# Designing an antibody against ribosomal protein L17, one mutant at a time

What is the target? It is 50S ribosomal protein L17 from the Parcubacteria group, possibly only one domain of it. L17 is a protein of the large ribosomal subunit. The binder is an antibody Fv, a heavy-chain and a light-chain variable domain. Residues are numbered sequentially along each chain shown.

Target sequence: MRHRKKRAILDRKSGPRTGLLRSLFRALITYGHITTTTARAKAVRAMAEKALSTASTPTLSHRRILIELTGSPQLVARTIETAKKYEHRNSGYIRIYRRMHRKGDGAQTVTVTLLHN

Starting binder: VH: EVQLQESGPSLVKPSQTLSLTCSVTGDSDSDDFWSWIRKFPGNKLEYMGYILDKETFYYHPSLKSRISITRDTSKNQYYLQLNSVTTEDTATYYCARPPLDYWGQGTSVTVSS VL: DIVLTQSPATLSVTPGDSVSLSCRASQSVGDYLHWYQQKSHESPRLLIKYASELVSGIPSRFSGSGSGTDFTLSINSVETEDFGMYFCQQSRSPPITFGGGTKLEIK

In silico complex, binder last:
């Protein structure tokens, strides 16, 4: 079956990694923190820093950028509200805390947290 | 629309393992986070943890040594295991989707001899 | 752990009254404070997210206010279907925690 043929005519679907990053970002914005592997934490921090920096100046063009980045207009609205908490800041929204060992899984894990102020 | 349904035993003996299943219908998004919450007698709620996948999950610190949350994306199900239960684990157990806007109906579990 | 203290524990009212339920956090949660209703034999239902954002499908007589440590859920003109338990929940810092609840009951 030619899945790419149908999507190539309309819109191109995001890759699996993009969908994962969007879910991690949604959770980070929704809960203010997530616990994941170091590699995923760094990736979602990069996405979140870009998203929150863009959201600090919520022009129509920036809203379009955020929709493309996040894949969700509802998440864009929350991202803009979250960015309002960071007066005079264009970066440094995210902190990664050193991992605590996980029981039996062996993977290096960290907690990614939105900073206040 | 998303619908969540918990299933499992209603009675478990102390020191045994509690095993519950959450079955999801109406939503096939494999990138969602899934949570377990329990409500104790006396209306106290405890957030037990969440899972996205094997690399991204969270357990409440007080349960960390006893809890396991896993999923089977092919069956659209996720699972709770709680080892070495005591009568203090008697509660109604819920599965839910972040931001906790969809909850299952809950399943009541009693731990007693 | 962030402790959420709800008051009063029980609130007895007549349909038509307007009421306010309090939730106080032991440390700032910003606006990461959410409100749930749970009626007898039902699952919790999200009413308000992020302190003041009314969830789609929830009646407009519900509203939320506050930030930081002090939060209020208000019900303007209580209806008979509103009686039940109300819980606040913070998502700012792990572990995620709930308040002890306020029971809204008919006088």
């Amino acid at each position: 079956m030619r899945h790419r043929k149908k999507r190539a005519i309309l819109d191109r679907k995001s890759g699996p990694r993009t969908g994962l990053l969007r879910s991690l970002f949604r959770a980070l914005i929704t809960y203010g923190h997530i616990t994941t592997t170091t590699a995923r934490a760094k990736a979602v921090r990069a996405m979140a820093e870009k998203a929150l920096s863009t959201a600090s100046t919520p022009t129509l063009s920036h809203r379009r950028i955020l929709i493309e980045l996040t894949g969700s207009p509802q998440l864009v609205a929350r991202t803009i509200e979250t960015a309002k908490k960071y007066e005079h800041r264009n970066s440094g929204y995210i902190r990664i805390y050193r991992r605590m060992h996980r029981k039996g899984d062996g993977a290096q894990t960290v907690t990614v947290t939105l900073l206040h102020n | 629309e998303v619908q969540l349904q918990e299933s499992g035993p209603s009675l478990v003996k102390p020191s045994q393992t509690l095993s519950l299943t959450c079955s999801v219908t109406g939503d096939s998004d494999s990138d969602d986070f899934w949570s377990w919450i329990r409500k104790f007698p006396g209306n106290k709620l405890e957030y037990m943890g969440y899972i996205l996948d094997k690399e991204t999950f969270y357990y409440h610190p007080s349960l960390k040594s006893r809890i396991s949350i896993t999923r089977d994306t092919s069956k659209n199900q996720y699972y709770l295991q709680l080892n070495s239960v005591t009568t203090e684990d008697t509660a109604t157990y819920y599965c839910a989707r972040p931001p906790l806007d969809y909850w299952g109906q809950g399943t009541s579990v009693t731990v007693s001899s | 752990d962030i402790v959420l203290t709800q008051s009063p524990a029980t609130l007895s009212v007549t349909p038509g009254d307007s009421v306010s339920l309090s939730c106080r956090a032991s440390q700032s949660v910003g606006d990461y404070l959410h409100w749930y209703q749970q009626k007898s034999h039902e699952s919790p239902r999200l009413l308000i997210k992020y302190a003041s954002e009314l969830v789609s499908g929830i009646p407009s007589r519900f509203s939320g206010s506050g930030s930081g440590t002090d939060f209020t859920l208000s019900i303007n003109s209580v209806e008979t279907e509103d009686f039940g338990m109300y819980f606040c929940q913070q998502s700012r810092s792990p572990p995620i925690t709930f308040g002890g609840g306020t029971k809204l009951e008919i006088k």

Where does the binder sit? It covers a helix running from Gly19 to Tyr31, the strand from His33 to Thr37, and the tail around His116. The site is rich in positive charge: Arg26, Arg40, Arg78, Lys85 and Arg102. In the starting model, heavy-chain Asp53 and Glu55 pair with Arg40, heavy-chain Asp32 with Arg26, and light-chain Asp31 with Arg78 and Lys85. Tyrosines from both chains bond to the target's backbone.

How firm is this? Every structure and every outcome here is a computed estimate, not a measurement, and only experiments could confirm the binding. Each mutant is built on the running best and compared with it.

## Heavy-chain tyrosine 50 to phenylalanine, light-chain tyrosine 50 to valine

What happens when both chains lose the tyrosine at position 50, in their second binding loops? The mutant is far inferior by the score, and the running best stays. Heavy-chain Tyr50 bonds through its side chain to the backbone of Thr35; light-chain Tyr50 does the same to Thr30 and packs against Arg78. With Phe50 and Val50, the model finds no placement it can trust. Neither replacement has a hydroxyl, which may be why, but the two effects can't be separated.

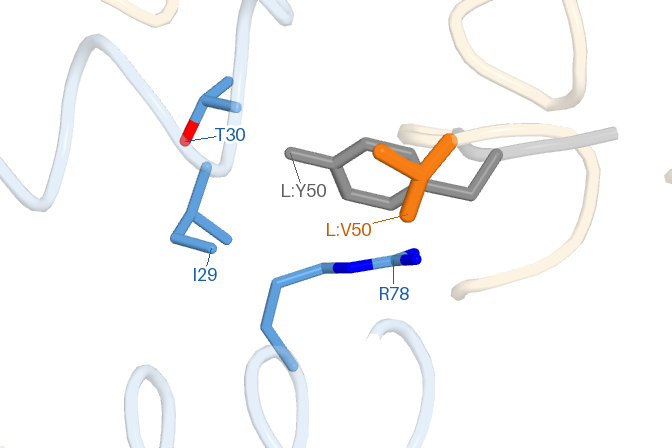
Light-chain tyrosine 50 to valine, with the old side chain gray, the new one orange, and target residues Ile29, Thr30 and Arg78 blue. Here and below, any dashes link polar atoms that lie close in one sampled model; the description keeps to bonds found in a majority of the models.

## Heavy-chain leucine 52 to arginine, heavy-chain leucine 100 to methionine

Can a long, charged side chain do more than Leu52, which only grazes the target's Leu20, Leu24 and Arg40? By the score the mutant is level with the running best, which is kept. Arg52 packs on Leu20 and hydrogen-bonds to Ser23, but it also lies near Arg40. Met100, like Leu100 in the third heavy-chain loop, makes no lasting contact. Heavy-chain Asp31 loses its backbone bond to Ser23. Repulsion between the two arginines may offset the gains.

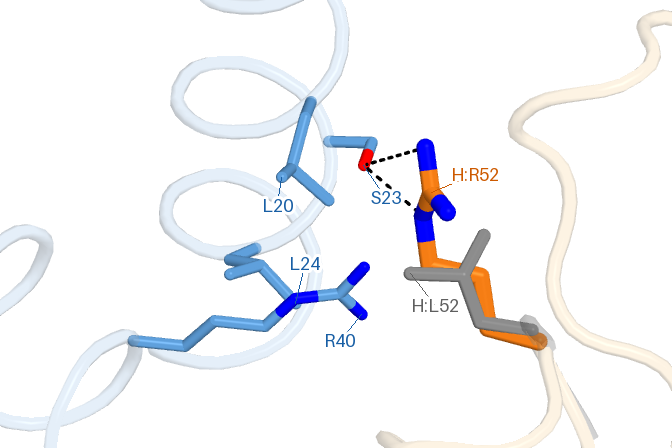
Heavy-chain leucine 52 to arginine, shown with target residues Leu20, Ser23, Leu24 and Arg40.

## Heavy-chain tyrosine 50 to asparagine, light-chain glycine 30 to threonine

Does a small polar residue serve at heavy-chain position 50, when light-chain Gly30 also becomes threonine? This mutant is inferior by the score and is dropped. Asn50 has no stable contact, so the bond to the Thr35 backbone is gone. Thr30, in the first light-chain loop, gains packing on the target's His116, and heavy-chain Leu52 now packs on Ser23. Asparagine is polar but much smaller than tyrosine, which could explain the lost bond; the pair leaves the blame unassigned.

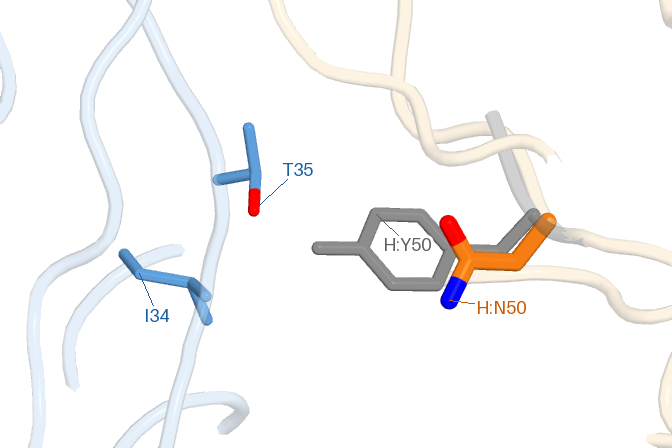
Heavy-chain tyrosine 50 to asparagine, shown with target residues Ile34 and Thr35.

## Heavy-chain phenylalanine 33 to isoleucine, heavy-chain proline 98 to glutamine

What if Phe33, in the first heavy-chain loop, shrinks to isoleucine while Pro98, in the third, becomes glutamine? The result is superior by the score, and both mutations carry forward. Phe33 packs on the target's Ala27; Ile33 merely brushes Ser23, Ala27 and Ile34. Gln98 stays packed on Tyr31, as Pro98 was. The gains lie nearby: heavy-chain Asp31 forms a salt bridge with Arg17 and a side-chain bond to the Leu20 backbone, and heavy-chain Tyr50 packs on Ile34. The attraction between Asp31 and Arg17 may help, though neither mutation can claim the credit.

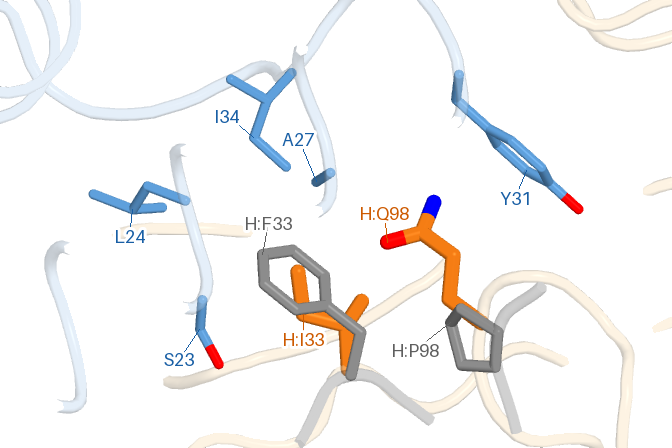
Heavy-chain phenylalanine 33 to isoleucine and proline 98 to glutamine, shown with target residues Ser23, Leu24, Ala27, Tyr31 and Ile34.

## Heavy-chain aspartate 31 to leucine, light-chain serine 93 to tyrosine

Is it wise to give up the Asp31 salt bridge for a greasy leucine, while light-chain Ser93 becomes tyrosine? Again the mutant is superior by the score and becomes the running best. The salt bridge to Arg17 and the bond to the Leu20 backbone disappear, but Leu31 packs on Gly19 and Leu20 and keeps its backbone bond to Ser23. Tyr93 makes only the same light contact with His33 that Ser93 did. Some contacts are lost elsewhere, including those of light-chain Arg92 with the His116 side chain. Leucine probably suits its hydrophobic neighbor Leu20, but the pair is untested separately.

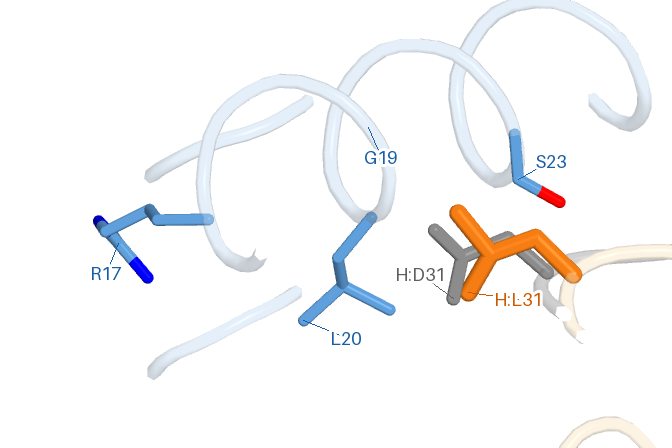
Heavy-chain aspartate 31 to leucine, shown with target residues Arg17, Gly19, Leu20 and Ser23.

## Heavy-chain phenylalanine 57 to glutamate, heavy-chain proline 99 to methionine

Would an acid at position 57 pair with the target's Arg102, alongside methionine at position 99? The model says no: the mutant is inferior by the score. Phe57, in the second heavy-chain loop, packs on Arg102, whereas Glu57 forms no salt bridge and only skims Thr35. Met99 keeps the contacts Pro99 makes with Tyr31 and adds packing on Thr30. The contacts don't show which mutation costs more.

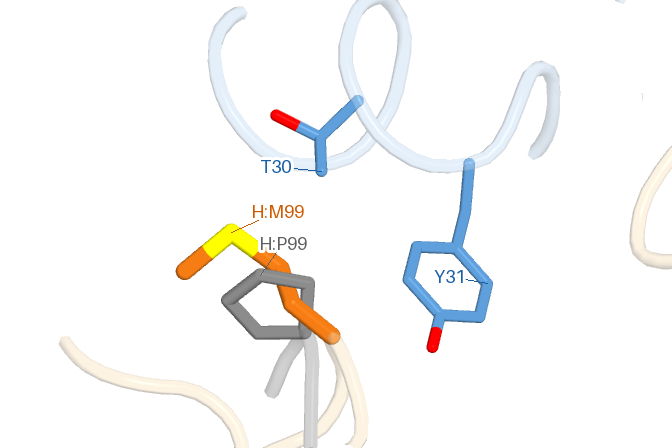
Heavy-chain proline 99 to methionine, shown with target residues Thr30 and Tyr31.

## Heavy-chain phenylalanine 57 to glutamine, light-chain tyrosine 32 to methionine

How much rests on light-chain Tyr32, if it becomes methionine while heavy-chain Phe57 becomes glutamine? Perhaps a great deal, since this mutant is far inferior by the score and the model can't place it reliably. Tyr32, in the first light-chain loop, bonds through its side chain to the Ile29 backbone and packs on Thr30, Tyr31 and Gly32. Methionine has neither the ring nor the hydroxyl, a likely part of the trouble. The loss of Phe57 may also contribute.

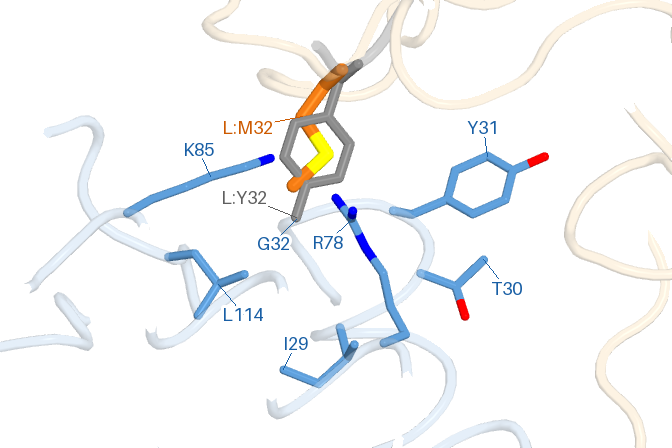
Light-chain tyrosine 32 to methionine, shown with target residues Ile29, Thr30, Tyr31, Gly32, Arg78, Lys85 and Leu114.

## Heavy-chain phenylalanine 57 to asparagine, light-chain tyrosine 50 to histidine

Can histidine stand in for light-chain Tyr50, with asparagine at heavy-chain position 57? By the score this mutant and the running best are about equal, so nothing changes. His50 still bonds through its side chain to the Thr30 backbone and packs on Thr30 and Arg78. Asn57 only grazes Thr35 and Arg102. Histidine, also aromatic and able to hydrogen-bond, plausibly fills tyrosine's role here.

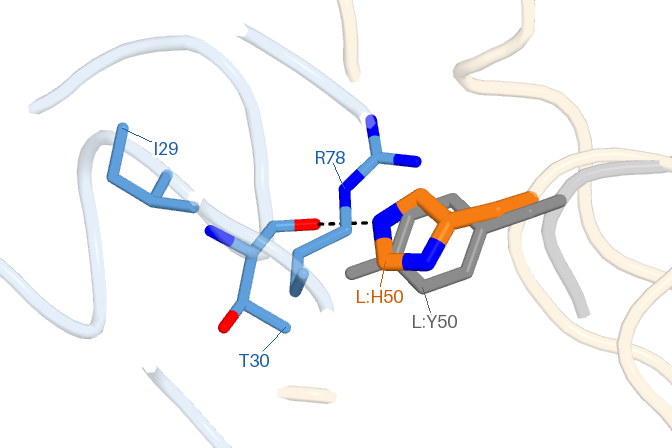
Light-chain tyrosine 50 to histidine, shown with target residues Ile29, Thr30 and Arg78.

## Heavy-chain leucine 52 to phenylalanine, light-chain isoleucine 96 to proline

Does a bigger hydrophobic group at heavy-chain position 52 pay off, with proline at light-chain position 96? It does not; the mutant is inferior by the score. Yet Phe52 packs on Leu20, Ser23 and Leu24, where Leu52 has only glancing contact, and Pro96 packs on Tyr31 and His33 just as Ile96 does. Heavy-chain Pro99 loses its backbone bond to Tyr31, and light-chain Tyr32 its packing on Thr30. Other contacts are gained, so the tally doesn't explain the result.

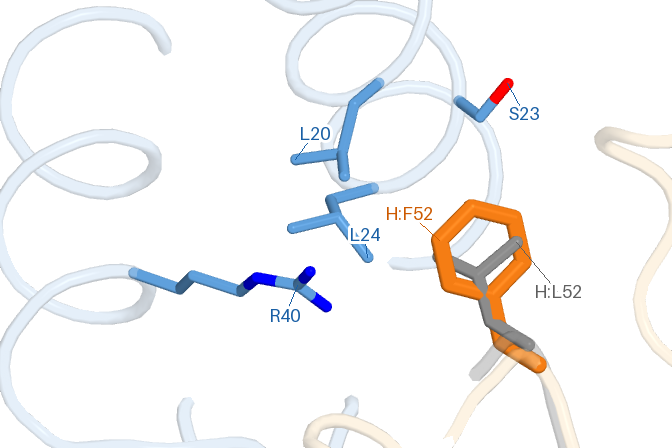
Heavy-chain leucine 52 to phenylalanine, shown with target residues Leu20, Ser23, Leu24 and Arg40.

## Light-chain serine 91 to tryptophan, light-chain proline 94 to threonine

Is there room for tryptophan at position 91 in the third light-chain loop, with threonine at 94? Far inferior by the score is the verdict. Trp91 keeps Ser91's packing on Tyr31 and its backbone bond to His33, but Thr94 loses most of Pro94's contact with His33. Around them, light-chain Ile96 and heavy-chain Pro99 lose contacts with Tyr31, and heavy-chain Tyr58 comes off Thr35. Tryptophan's bulk may disturb these neighbors, though Thr94 could share the blame.

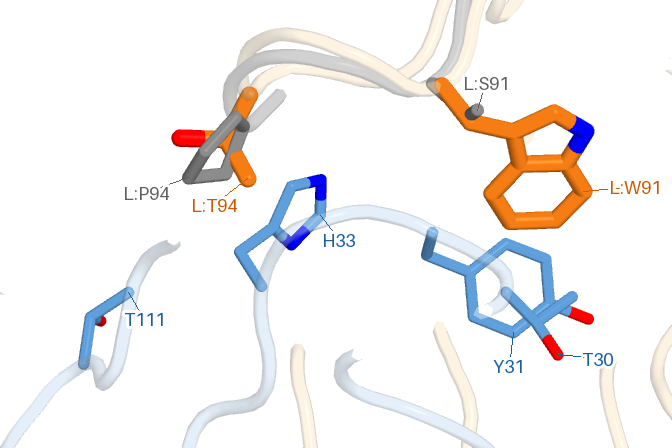
Light-chain serine 91 to tryptophan and proline 94 to threonine, shown with target residues Thr30, Tyr31, His33 and Thr111.

## Heavy-chain lysine 54 to tyrosine, light-chain serine 91 to histidine

What does a smaller ring at light-chain position 91 do, when heavy-chain Lys54 becomes tyrosine? The mutant is still inferior by the score. His91 retains both of Ser91's contacts and adds a side-chain bond to the Thr30 backbone, while position 54 has no lasting contact before or after. Heavy-chain Tyr50 and Tyr58 lose their packing on Ile34 and Thr35, and Pro99 its backbone bond to Tyr31. Those losses may outweigh the new bond.

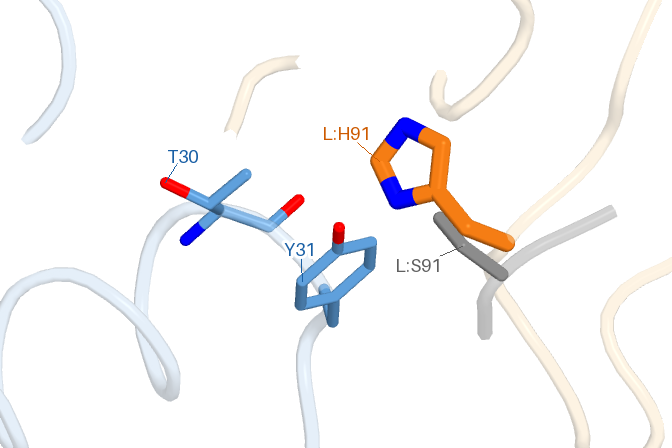
Light-chain serine 91 to histidine, shown with target residues Thr30 and Tyr31.

## Heavy-chain aspartate 32 to isoleucine, light-chain glycine 30 to serine

Can heavy-chain Asp32 give way to isoleucine while light-chain Gly30 gains a hydroxyl as serine? Yes: the mutant is superior by the score and replaces the running best. Asp32 only grazes Arg26 by now, and Ile32 touches nothing steadily. Ser30 hydrogen-bonds to Lys85. Light-chain Tyr32 gives up the Ile29 backbone and Thr30 but bonds to and packs on His116, and Arg92 reaches the His116 backbone. Serine's polar group plausibly suits charged Lys85, though Ile32's share is unknown.

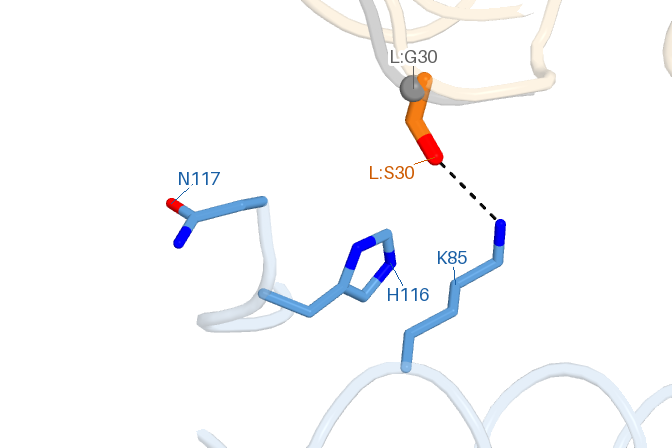
Light-chain glycine 30 to serine, shown with target residues Lys85, His116 and Asn117.

## Heavy-chain proline 99 to leucine, light-chain isoleucine 96 to phenylalanine

Do larger hydrophobic side chains help around the target's Tyr31? This mutant is inferior by the score. Leu99 keeps Pro99's packing on Thr30 and Tyr31 and its backbone bond to Tyr31, and Phe96 adds His33 to Ile96's contact with Tyr31. The losses fall elsewhere: heavy-chain Glu55 loses its backbone pairing with Thr37, Thr56 its packing on Ile34, and Tyr58 its packing on Thr35. These may account for the drop, but not for which mutation causes it.

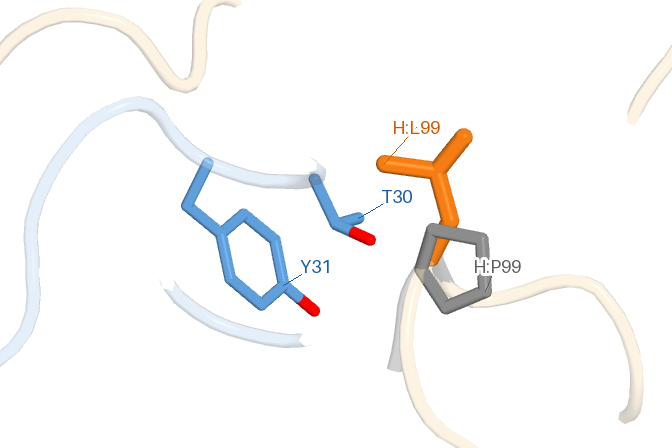
Heavy-chain proline 99 to leucine, shown with target residues Thr30 and Tyr31.

## Light-chain valine 55 to glutamate, light-chain isoleucine 96 to phenylalanine

What if phenylalanine at light-chain position 96 comes with an acid at position 55 instead? Once more the score rates the mutant inferior. Position 55 makes no steady contact either way, and Phe96 packs on Tyr31 as Ile96 does. Heavy-chain Glu55 again loses its pairing with Thr37, Tyr58 its packing on Thr35, and Pro99 its backbone bond to Tyr31. Phenylalanine's extra size may unsettle the surroundings, but that is only an inference.

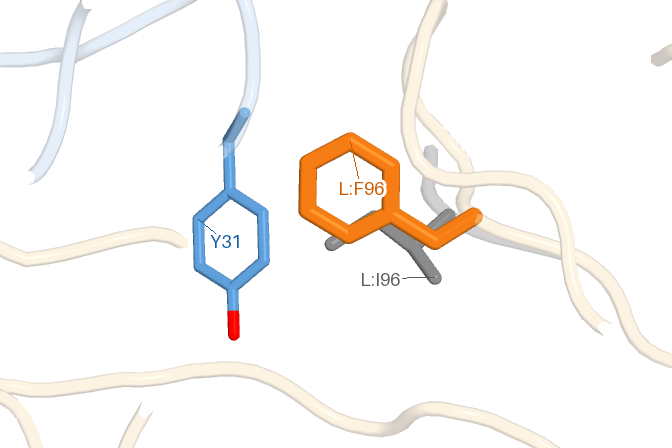
Light-chain isoleucine 96 to phenylalanine, shown with target residue Tyr31.

## Heavy-chain glutamine 98 to isoleucine, light-chain serine 91 to glycine

Is the small side chain of light-chain Ser91 needed at all, tested here with isoleucine at heavy-chain position 98? The mutant is inferior by the score. Gly91 keeps the backbone bond to His33 but loses the packing on Tyr31, as expected without a side chain. Ile98 packs on Tyr31 like Gln98, while neighboring Pro99 lets go of Tyr31 entirely. A new salt bridge from light-chain Glu53 to Arg78 doesn't make up the difference.

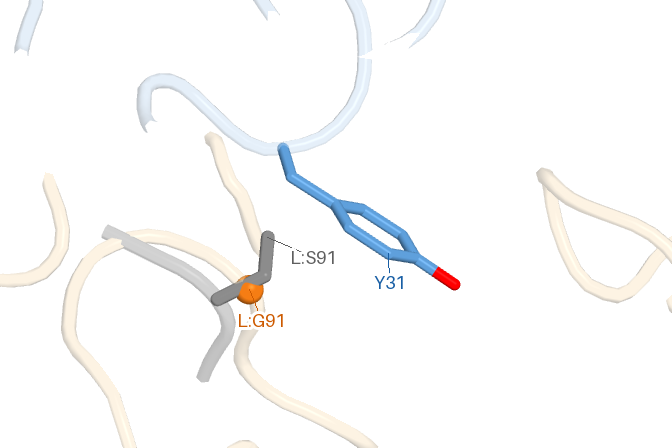
Light-chain serine 91 to glycine, shown with target residue Tyr31.

## Light-chain aspartate 31 to histidine, light-chain tyrosine 50 to isoleucine

Can the light chain do without both Asp31 and Tyr50? Apparently not, as the mutant is far inferior by the score. Asp31 forms salt bridges with Arg78 and Lys85; His31 only packs on Lys85. Ile50 packs on Thr30 and Arg78 but can't bond to the Thr30 backbone. Light-chain Ser30 also swaps Lys85 for His116. Losing a negative charge beside two positive ones is a likely cost, with the missing hydroxyl a possible second.

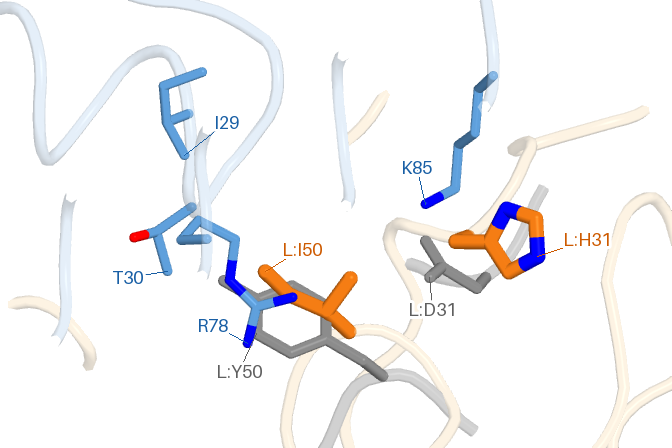
Light-chain aspartate 31 to histidine and tyrosine 50 to isoleucine, shown with target residues Ile29, Thr30, Arg78 and Lys85.

## Heavy-chain leucine 31 to aspartate, light-chain serine 91 to asparagine

What if heavy-chain position 31 returns to aspartate, with asparagine at light-chain position 91? The mutant falls far below the running best, clearly inferior by the score. Asp31 makes no steady contact, losing both the packing on Gly19 and Leu20 and the backbone bond to Ser23. Asn91 keeps Ser91's contacts and adds a side-chain bond to the Thr30 backbone. Aspartate can't replace leucine's hydrophobic packing, a plausible reason for much of the loss, though Asn91 may add to it.

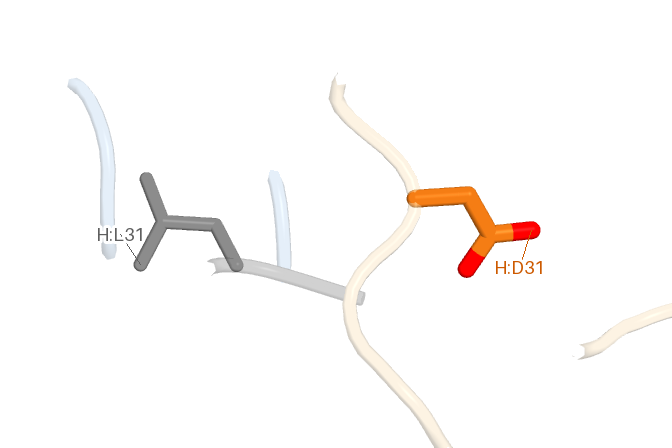
Heavy-chain leucine 31 to aspartate, with the old binder laid onto the new pose and no target residue close enough to be drawn.

## The overall best

Which design comes out on top? It is the one with isoleucine 32 in the heavy chain and serine 30 in the light chain, which also carries heavy-chain Leu31, Ile33 and Gln98 and light-chain Tyr93. It is far superior to the start by the score, and its interface is modelled with confidence.

Final binder: VH: EVQLQESGPSLVKPSQTLSLTCSVTGDSDSLIIWSWIRKFPGNKLEYMGYILDKETFYYHPSLKSRISITRDTSKNQYYLQLNSVTTEDTATYYCARQPLDYWGQGTSVTVSS VL: DIVLTQSPATLSVTPGDSVSLSCRASQSVSDYLHWYQQKSHESPRLLIKYASELVSGIPSRFSGSGSGTDFTLSINSVETEDFGMYFCQQSRYPPITFGGGTKLEIK

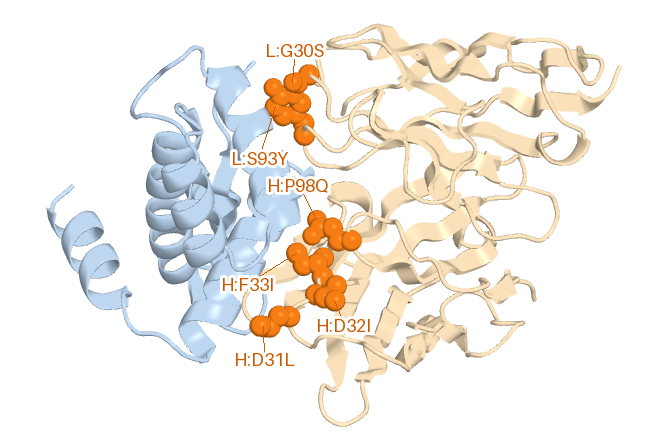
The whole final complex, with the target pale blue, the binder pale orange, and the side chains that differ from the start as orange spheres.

## What this target wants from a binder

Which positions carry the interface? The predictions favor acids facing the target's positive patches: light-chain Asp31 at Arg78 and Lys85, and heavy-chain Asp53 and Glu55 at Arg40. Only Asp31 is tested, and only alongside another mutation. An acid isn't favored everywhere: leucine at heavy-chain position 31 does better beside Gly19 and Leu20, and isoleucine is accepted at 32.

Where does a hydrogen-bonding ring matter? Heavy-chain Tyr50 and light-chain Tyr50 and Tyr32 look valuable. Histidine is tolerated at light-chain position 50, while valine and isoleucine appear in far inferior mutants.

Where is restraint favored? Around Tyr31, small or compact side chains seem best. At light-chain position 91, serine outlasts tryptophan, histidine, glycine and asparagine; at 96, isoleucine outlasts proline and phenylalanine; and at heavy-chain position 99, proline outlasts methionine and leucine. All were tested in pairs, so each lesson keeps some doubt. Heavy-chain Phe57 is less clear, since asparagine there is tolerated in one pair while glutamate and glutamine sit in inferior ones.

What is best avoided? The predictions warn against removing light-chain Asp31, stripping the tyrosines of their polar groups, and crowding Tyr31. They also caution against counting contacts alone: arginine and phenylalanine at heavy-chain position 52 both touch more of the target, and neither mutant improves on leucine.